# Substitutions in a nanobody directed at a HicB family protein

A tryptophan on a helix, with acidic residues close by, marks the site studied here on a bacterial HicB family protein. The binder was a 114-residue nanobody. No design was made or assayed, and all structures and binding effects are computed predictions.

Target sequence: MLKYKGYSGYVIYDDEARIFHGEVAGLKAVITFQGTTVDEIEHAFKESIDDYLDWCKERGVDPEKAYSGRFSLRMPSDLYVKIAAQAAQNGMSINSYIVNKLNTL

Starting nanobody: QVQLVESGGGLVQVGGSLRLSCVVSGSIGSIKMIGWYRQAPGKRREMVADITSSDTIIYAGSVKGRFTISRDNAKKTSYLQMNNVKPEDTGVYYCRLASDDVYWGQGTQVTVSS

This is the structural model for those sequences.
Amino acid sequence: MLKYKGYSGYVIYDDEARIFHGEVAGLKAVITFQGTTVDEIEHAFKESIDDYLDWCKERGVDPEKAYSGRFSLRMPSDLYVKIAAQAAQNGMSINSYIVNKLNTL
Amino acid sequence: QVQLVESGGGLVQVGGSLRLSCVVSGSIGSIKMIGWYRQAPGKRREMVADITSSDTIIYAGSVKGRFTISRDNAKKTSYLQMNNVKPEDTGVYYCRLASDDVYWGQGTQVTVSS
Repeated sequence: MLKYKGYSGYVIYDDEARIFHGEVAGLKAVITFQGTTVDEIEHAFKESIDDYLDWCKERGVDPEKAYSGRFSLRMPSDLYVKIAAQAAQNGMSINSYIVNKLNTL
Repeated sequence: QVQLVESGGGLVQVGGSLRLSCVVSGSIGSIKMIGWYRQAPGKRREMVADITSSDTIIYAGSVKGRFTISRDNAKKTSYLQMNNVKPEDTGVYYCRLASDDVYWGQGTQVTVSS
């Protein structure tokens, strides 16, 4: 994950176009950038964030802050019971167990 | 004077596609960004997509993966490719250019029908 001014970005290589595509993570707005080399994509990320901040200023709006990673999750009660049991078996909190499973994506 | 003329609006079926164009003419300073905004009946005008002079592209989250903005600097034209359109995409689409001032087009109507 690329990091700049409190924002994060991820990059995917497009082997057909032979280009790196990037997107800023954790915002409602979708901010994209691209480059053909590692140096170019890293520069494009920083430039996209600076452009985003200027774009916000020009529009007279406050920039979005990246998601804190906190949200409310509603799930079926039988799934909750299963997850709670598995977390206990592994010596983990329910939160840690869920996060551990999602990290395999 | 700076003029922005939109074209390509019209009626489109849900799930269909439409391509909007915005041609910029007149004496323009350095363009900082050009983009598309829309206004549904009874709603505030909202940003859809913007592209900066550094080719940073910003989309509203509601159009992620469905709309694509591009530009042709030689033709002084911005394009909005609208794919997989939904009823909530209905509205008047305005081209907006930011340079030394902010300029708007007169708008082109897009109506999504089922």

Numbering is sequential along each chain and follows no antibody scheme. In the starting model, the binder's Met33, Met47, Asp50 and Ile58 surrounded that tryptophan, the target's Trp55. The binder's CDR2 loop reached Glu47 and Asp51 on the same helix and paired, backbone to backbone, with the target strand carrying Val30 and Thr32. Each mutant was built from the current lead, initially the starting nanobody, and was carried forward only if it outperformed that lead.

## 1. Ile57Phe

Ile57Phe was modeled in CDR2, and it appeared to enhance binding. Both residues made the same backbone hydrogen bond with the target's Thr32. Elsewhere, the binder's Ser54 lost its hydrogen bond to the target's Glu47, and its Ile58 lost contact with the target's Tyr52. These contacts did not account for the gain. The mutant became the current lead.

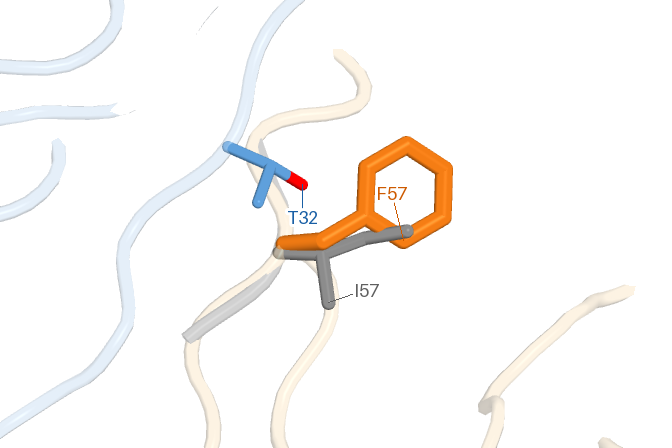
Ile57Phe near the target's Thr32, with the old side chain in gray, the new one in orange and target residues in blue. Only one of the repeated predictions is pictured each time, with dashes for its possible hydrogen bonds; the description keeps to bonds found in a majority of the models.

## 2. Ser54Pro

The Ser54Pro form of the binder was predicted to grip the target far less tightly. This CDR2 serine had only grazed the target's Glu47 and Asp51, yet with proline the complex could not be modeled reliably. Proline restricts the backbone and lacks an amide hydrogen, so it may have distorted the loop.

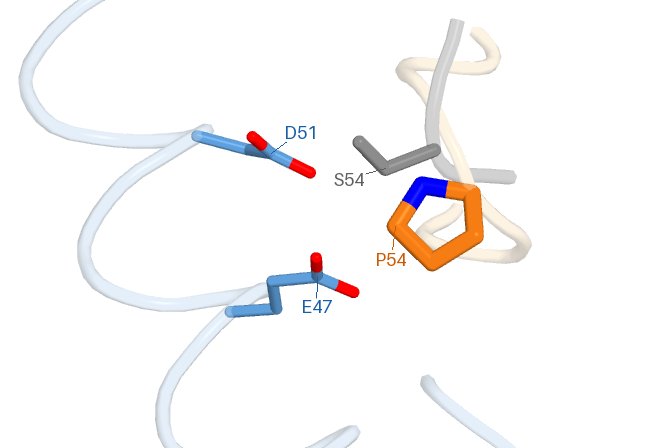
Ser54Pro with the target's Glu47 and Asp51.

## 3. Ile58Pro

The predicted effect of Ile58Pro on binding was strongly negative. In CDR2, Ile58 had rested against the target's Ile31 and Trp55, and the mutant had no dependable binding mode. Proline probably removed hydrophobic contact and disturbed the backbone between positions 57 and 59, both of which paired with the target strand.

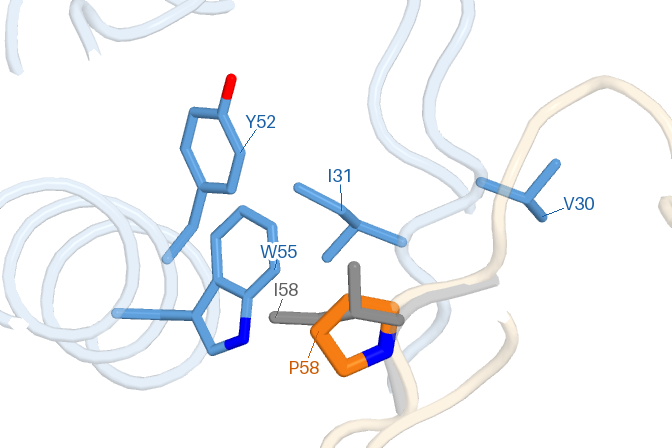
Ile58Pro with the target's Val30, Ile31, Tyr52 and Trp55.

## 4. Arg96Gln

The substitution modeled here was Arg96Gln in CDR3, and it appeared to impair binding. Arginine had formed a salt bridge with the target's Glu58, whereas glutamine hydrogen-bonded to the target's Arg59. The binder's Lys32 paired with Glu58 instead, but this apparently did not make up for the lost arginine.

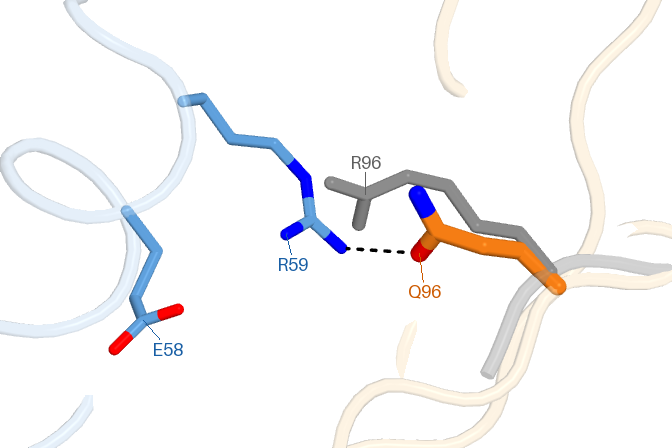
Arg96Gln with the target's Glu58 and Arg59.

## 5. Asp50Val and Thr52Asn

With Asp50Val and Thr52Asn in CDR2, the binder was predicted to hold the target much more loosely. Asp50 had lain against the target's Trp55 and hydrogen-bonded to it, and Thr52 had done likewise with the target's Asp51. No trustworthy complex was obtained. Valine cannot accept a hydrogen bond from the tryptophan ring, and asparagine places its polar groups differently from threonine, so either could have been responsible.

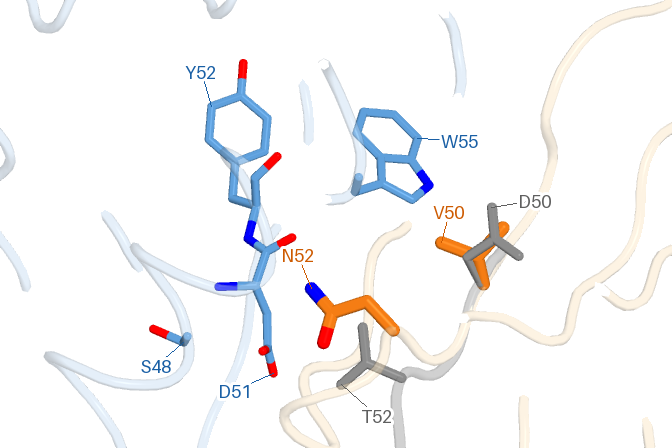
Asp50Val and Thr52Asn, superimposed on the current lead's pose, with the target's Ser48, Asp51, Tyr52 and Trp55.

## 6. Arg96Thr

The computed effect of Arg96Thr on binding was negative. The salt bridge to the target's Glu58 disappeared, and threonine only brushed the target's Arg59, against which the binder's framework Tyr37 now settled. A short, neutral side chain seemed a poor substitute for a long, charged one.

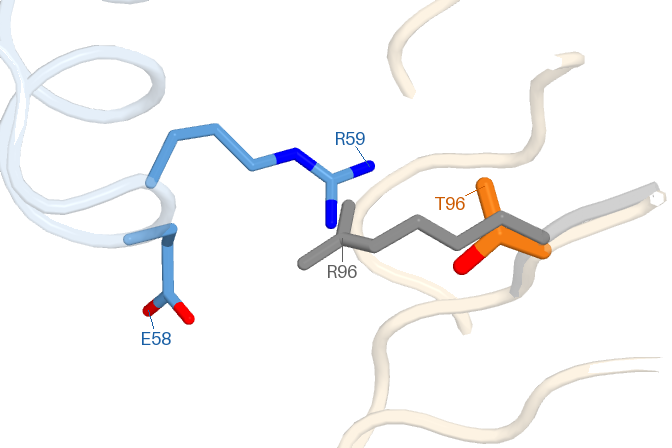
Arg96Thr with the target's Glu58 and Arg59.

## 7. Arg96His

When Arg96His was modeled, it appeared to weaken binding. Histidine, which is shorter than arginine and mostly uncharged at neutral pH, kept no consistent contact with the target. Glutamine, threonine and histidine had all forfeited this position's salt bridge with the target's Glu58, suggesting that both reach and positive charge mattered.

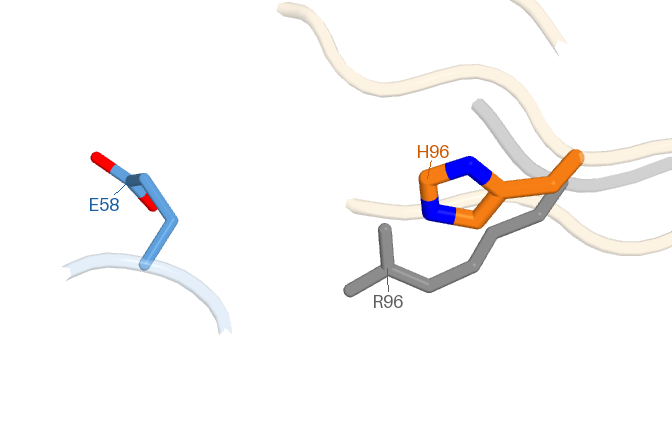
Arg96His with the target's Glu58.

## 8. Thr56Val

The Thr56Val form was predicted to grip the target far less tightly. In CDR2, valine preserved threonine's close contact with the target's Ser48 and Asp51, but not its hydrogen bond to Asp51. The binder's Tyr59 also lost side-chain contact with the target's Val30. Because valine has nearly the shape of threonine, the missing hydroxyl was the likely cause.

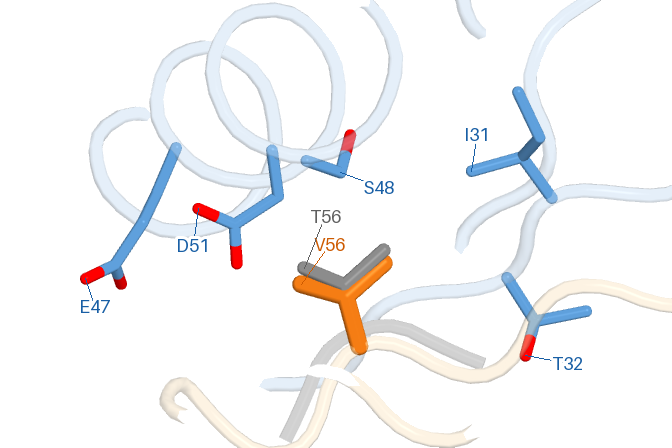
Thr56Val with the target's Ile31, Thr32, Glu47, Ser48 and Asp51.

## 9. Tyr59Ala

The predicted effect of Tyr59Ala on binding was positive. This CDR2 position kept its backbone hydrogen bond with the target's Val30 but gave up the contact between the tyrosine ring and that valine. The ring was evidently dispensable, although the contacts did not show why removing it helped. The mutant, which also carried Phe57, became the current lead.

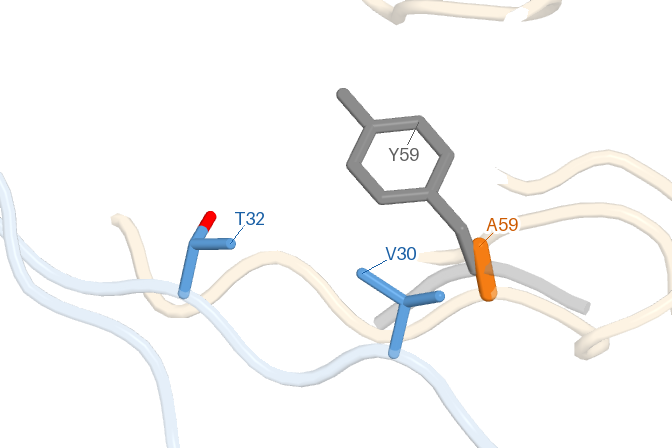
Tyr59Ala with the target's Val30 and Thr32.

## 10. Thr52Tyr

Thr52Tyr was modeled in CDR2, and it appeared to impair binding severely. Threonine had fitted against the target's Asp51 and hydrogen-bonded to it, whereas the mutant could not be placed on the target with confidence. Tyrosine carries its hydroxyl at the end of a large ring, which probably could not reproduce that close fit.

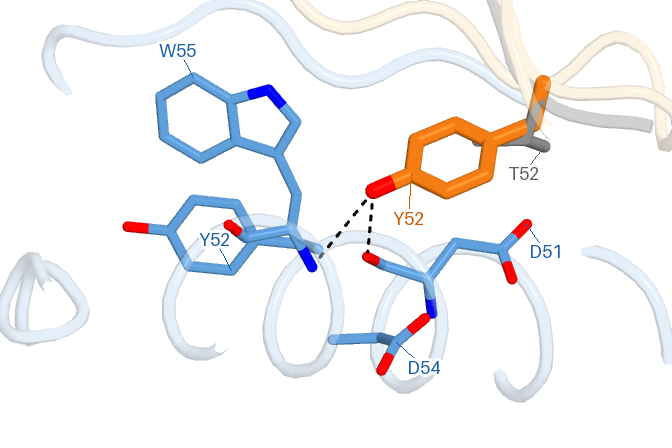
Thr52Tyr with the target's Asp51, Tyr52, Asp54 and Trp55.

## 11. Asp50Met and Val102Tyr

The form carrying Asp50Met in CDR2 and Val102Tyr in CDR3 was predicted to bind much less tightly. Asp50 had touched and hydrogen-bonded to the target's Trp55, while Val102 had made only marginal contact with the target's Glu58. No reliable complex emerged. Loss of the bond to Trp55 would fit both mutants at position 50, but each carried a second substitution, so the cause remained unresolved.

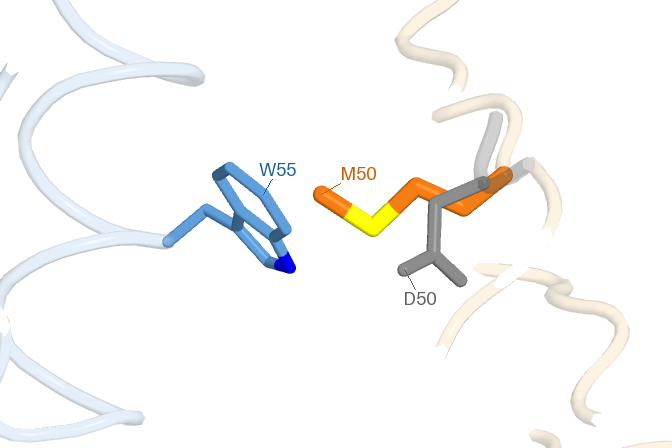
Asp50Met with the target's Trp55.

## 12. Thr56Val and Phe57Ile

The combined effect of Thr56Val and Phe57Ile on predicted binding was strongly negative. Valine again stayed against the target's Ser48 and Asp51 without the hydrogen bond. Isoleucine kept the backbone bond to the target's Thr32, and the binder's Ile58 regained contact with the target's Tyr52. Each substitution had been the less favorable option when compared singly, so both may have contributed.

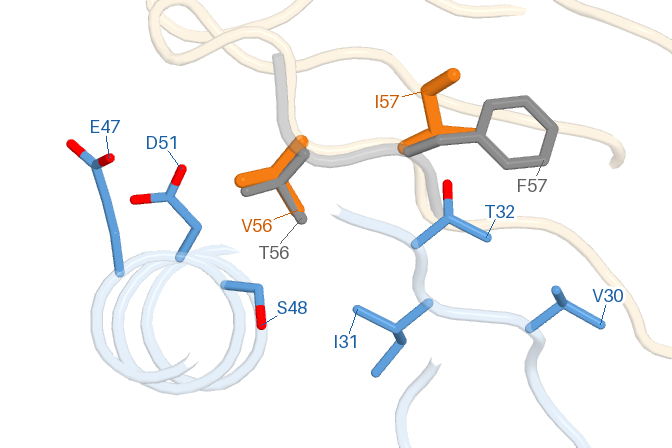
Thr56Val and Phe57Ile with the target's Val30, Ile31, Thr32, Glu47, Ser48 and Asp51.

## 13. Thr56Ser and Phe57Gln

Thr56Ser and Phe57Gln were modeled together, and they appeared to impair binding greatly. Serine still touched the target's Ser48 but no longer engaged Asp51, which hydrogen-bonded to the binder's Ser54 instead. Glutamine retained the backbone bond to the target's Thr32. Threonine's methyl group may have helped orient its hydroxyl, but the loss of phenylalanine could also have caused the decline.

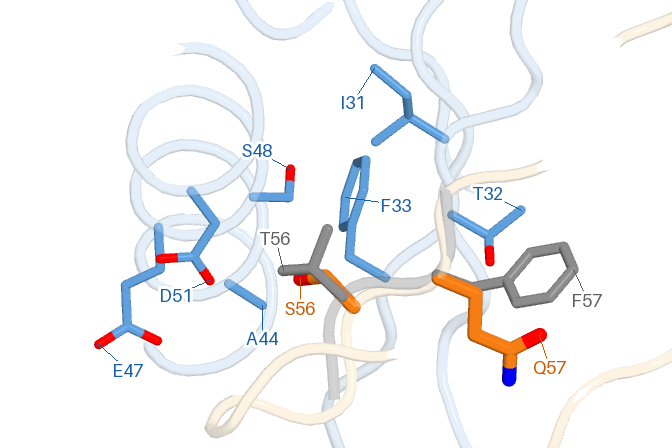
Thr56Ser and Phe57Gln with the target's Ile31, Thr32, Phe33, Ala44, Glu47, Ser48 and Asp51.

## 14. Ser54His

The Ser54His form was predicted to grip the target more tightly. Where serine had hardly reached the target's Glu47 and Asp51, histidine lay against both and hydrogen-bonded to Asp51. Its ring offers both added surface and a hydrogen-bond donor, which plausibly suited this acidic patch. The mutant became the current lead, retaining Phe57 and Ala59.

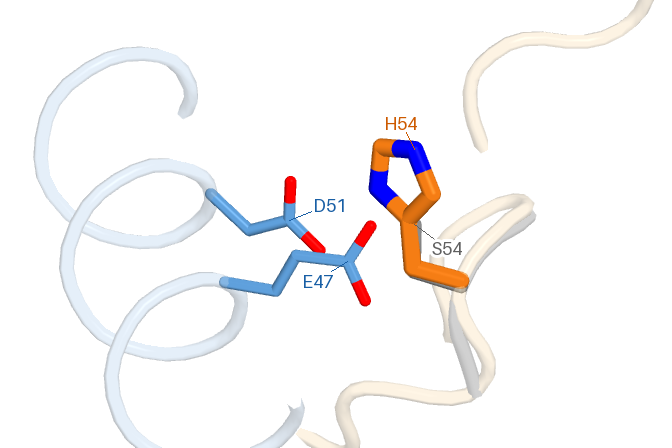
Ser54His with the target's Glu47 and Asp51.

## 15. Thr56Ile

The computed effect of Thr56Ile on binding was negative. Isoleucine touched the target's Glu47 as well as Ser48 and Asp51, but could not hydrogen-bond to Asp51. The added contact may explain why the penalty was milder than with valine, although the two were tested in different leads.

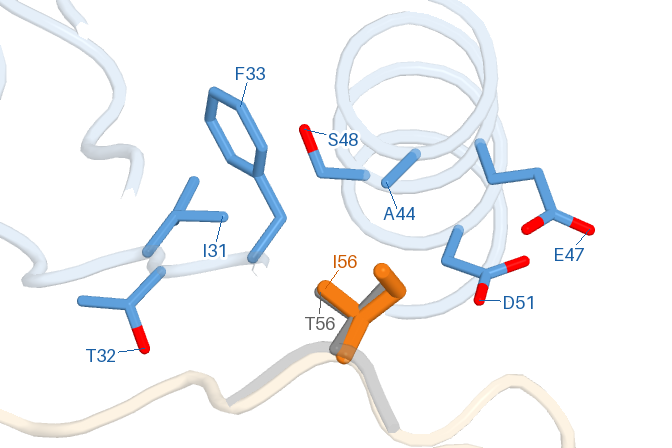
Thr56Ile with the target's Ile31, Thr32, Phe33, Ala44, Glu47, Ser48 and Asp51.

## 16. His54Leu

The substitution modeled here was His54Leu, and it appeared to weaken binding sharply. Leucine made only slight contact with the target's Glu47 and Asp51, and the hydrogen bond to Asp51 was gone. Since leucine is comparable to histidine in size, the benefit of histidine probably depended on its polar ring and not on bulk alone.

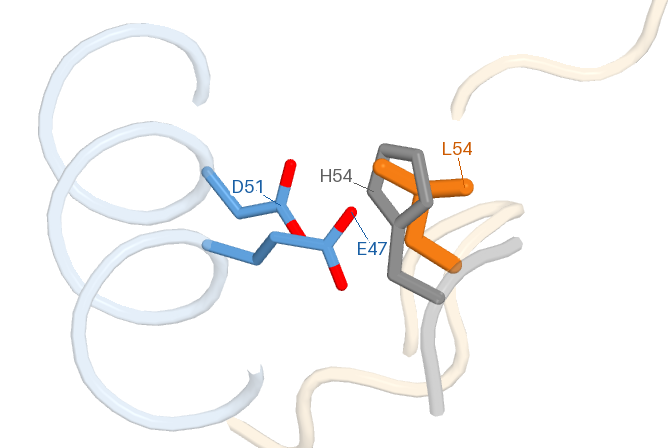
His54Leu with the target's Glu47 and Asp51.

## 17. Met33Asn and Ala98Arg

With Met33Asn in CDR1 and Ala98Arg in CDR3, the binder was predicted to hold the target more tightly. Asparagine kept little of methionine's contact with the target's Trp55. Alanine had scarcely reached the target's Glu58, whereas arginine lay along it and formed a salt bridge with the target's Asp54. That charge pairing was a plausible source of the gain, but neither substitution was tested alone. Both entered the current lead.

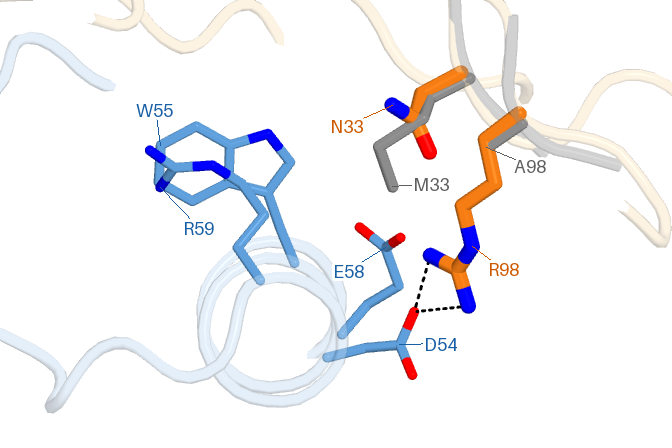
Met33Asn and Ala98Arg with the target's Asp54, Trp55, Glu58 and Arg59.

## 18. Asn33Lys

The predicted effect of Asn33Lys on binding was strongly negative. Asparagine had only skimmed the target's Trp55, while lysine formed salt bridges with the target's Asp54 and Glu58. However, the binder's Tyr37 and His54 lost their hydrogen bonds to the target's Arg59 and Glu47, respectively, and its Asp50 no longer lay against Trp55. Lysine may have competed for carboxylates already engaged by the binder's Arg96 and Arg98, shifting the interface.

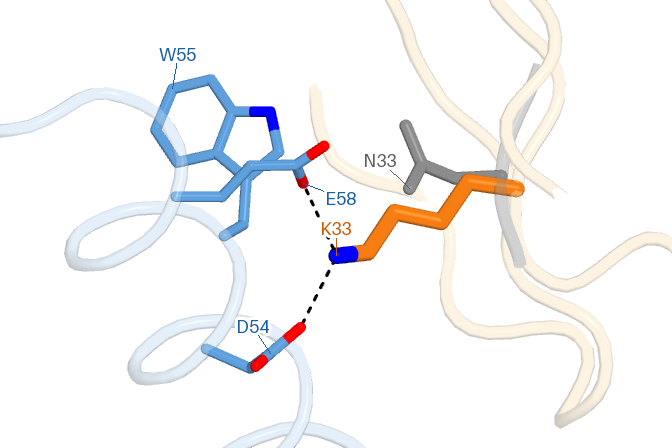
Asn33Lys with the target's Asp54, Trp55 and Glu58.

## Final design and preferences of the site

The best design overall was mutant 17, which differed from the start by Met33Asn, Ser54His, Ile57Phe, Tyr59Ala and Ala98Arg. It was predicted to bind far better than the starting nanobody, and its interface was modeled with confidence.

Final sequence: QVQLVESGGGLVQVGGSLRLSCVVSGSIGSIKNIGWYRQAPGKRREMVADITSHDTFIAAGSVKGRFTISRDNAKKTSYLQMNNVKPEDTGVYYCRLRSDDVYWGQGTQVTVSS

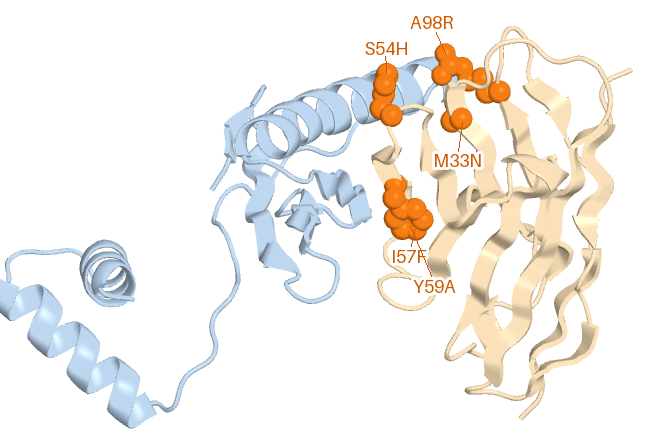
The final complex, with the target in pale blue, the binder in pale orange and side chains that differ from the start as orange spheres.

The predictions favored an interface centered on the target's Trp55, with the binder's Met47 and Ile58 providing hydrophobic contact and its Asp50 a hydrogen bond. Along the acidic helix, they favored hydrogen-bond donors of suitable shape: threonines at binder positions 52 and 56 facing Asp51, and histidine at 54 bonding to both Glu47 and Asp51. Farther along, they favored the binder's Arg96 paired with Glu58 and, in combination with Asn33, its Arg98 paired with Asp54.

At the target strand, binder positions 57 and 59 bonded through their backbones, with phenylalanine and alanine preferred for reasons the contacts did not reveal. The framework's Tyr37 and Lys64, which were never varied, engaged the target's Arg59 and Glu23, respectively.

The predictions disfavored proline at binder positions 54 and 58, tyrosine at 52, aliphatic side chains at 54 and 56, and every tested replacement of Arg96. Replacing Asp50 also fared poorly, though only in double mutants. Lysine at 33 was disfavored despite its salt bridges, suggesting that added positive charge suited this acidic site only where it left the existing contacts intact.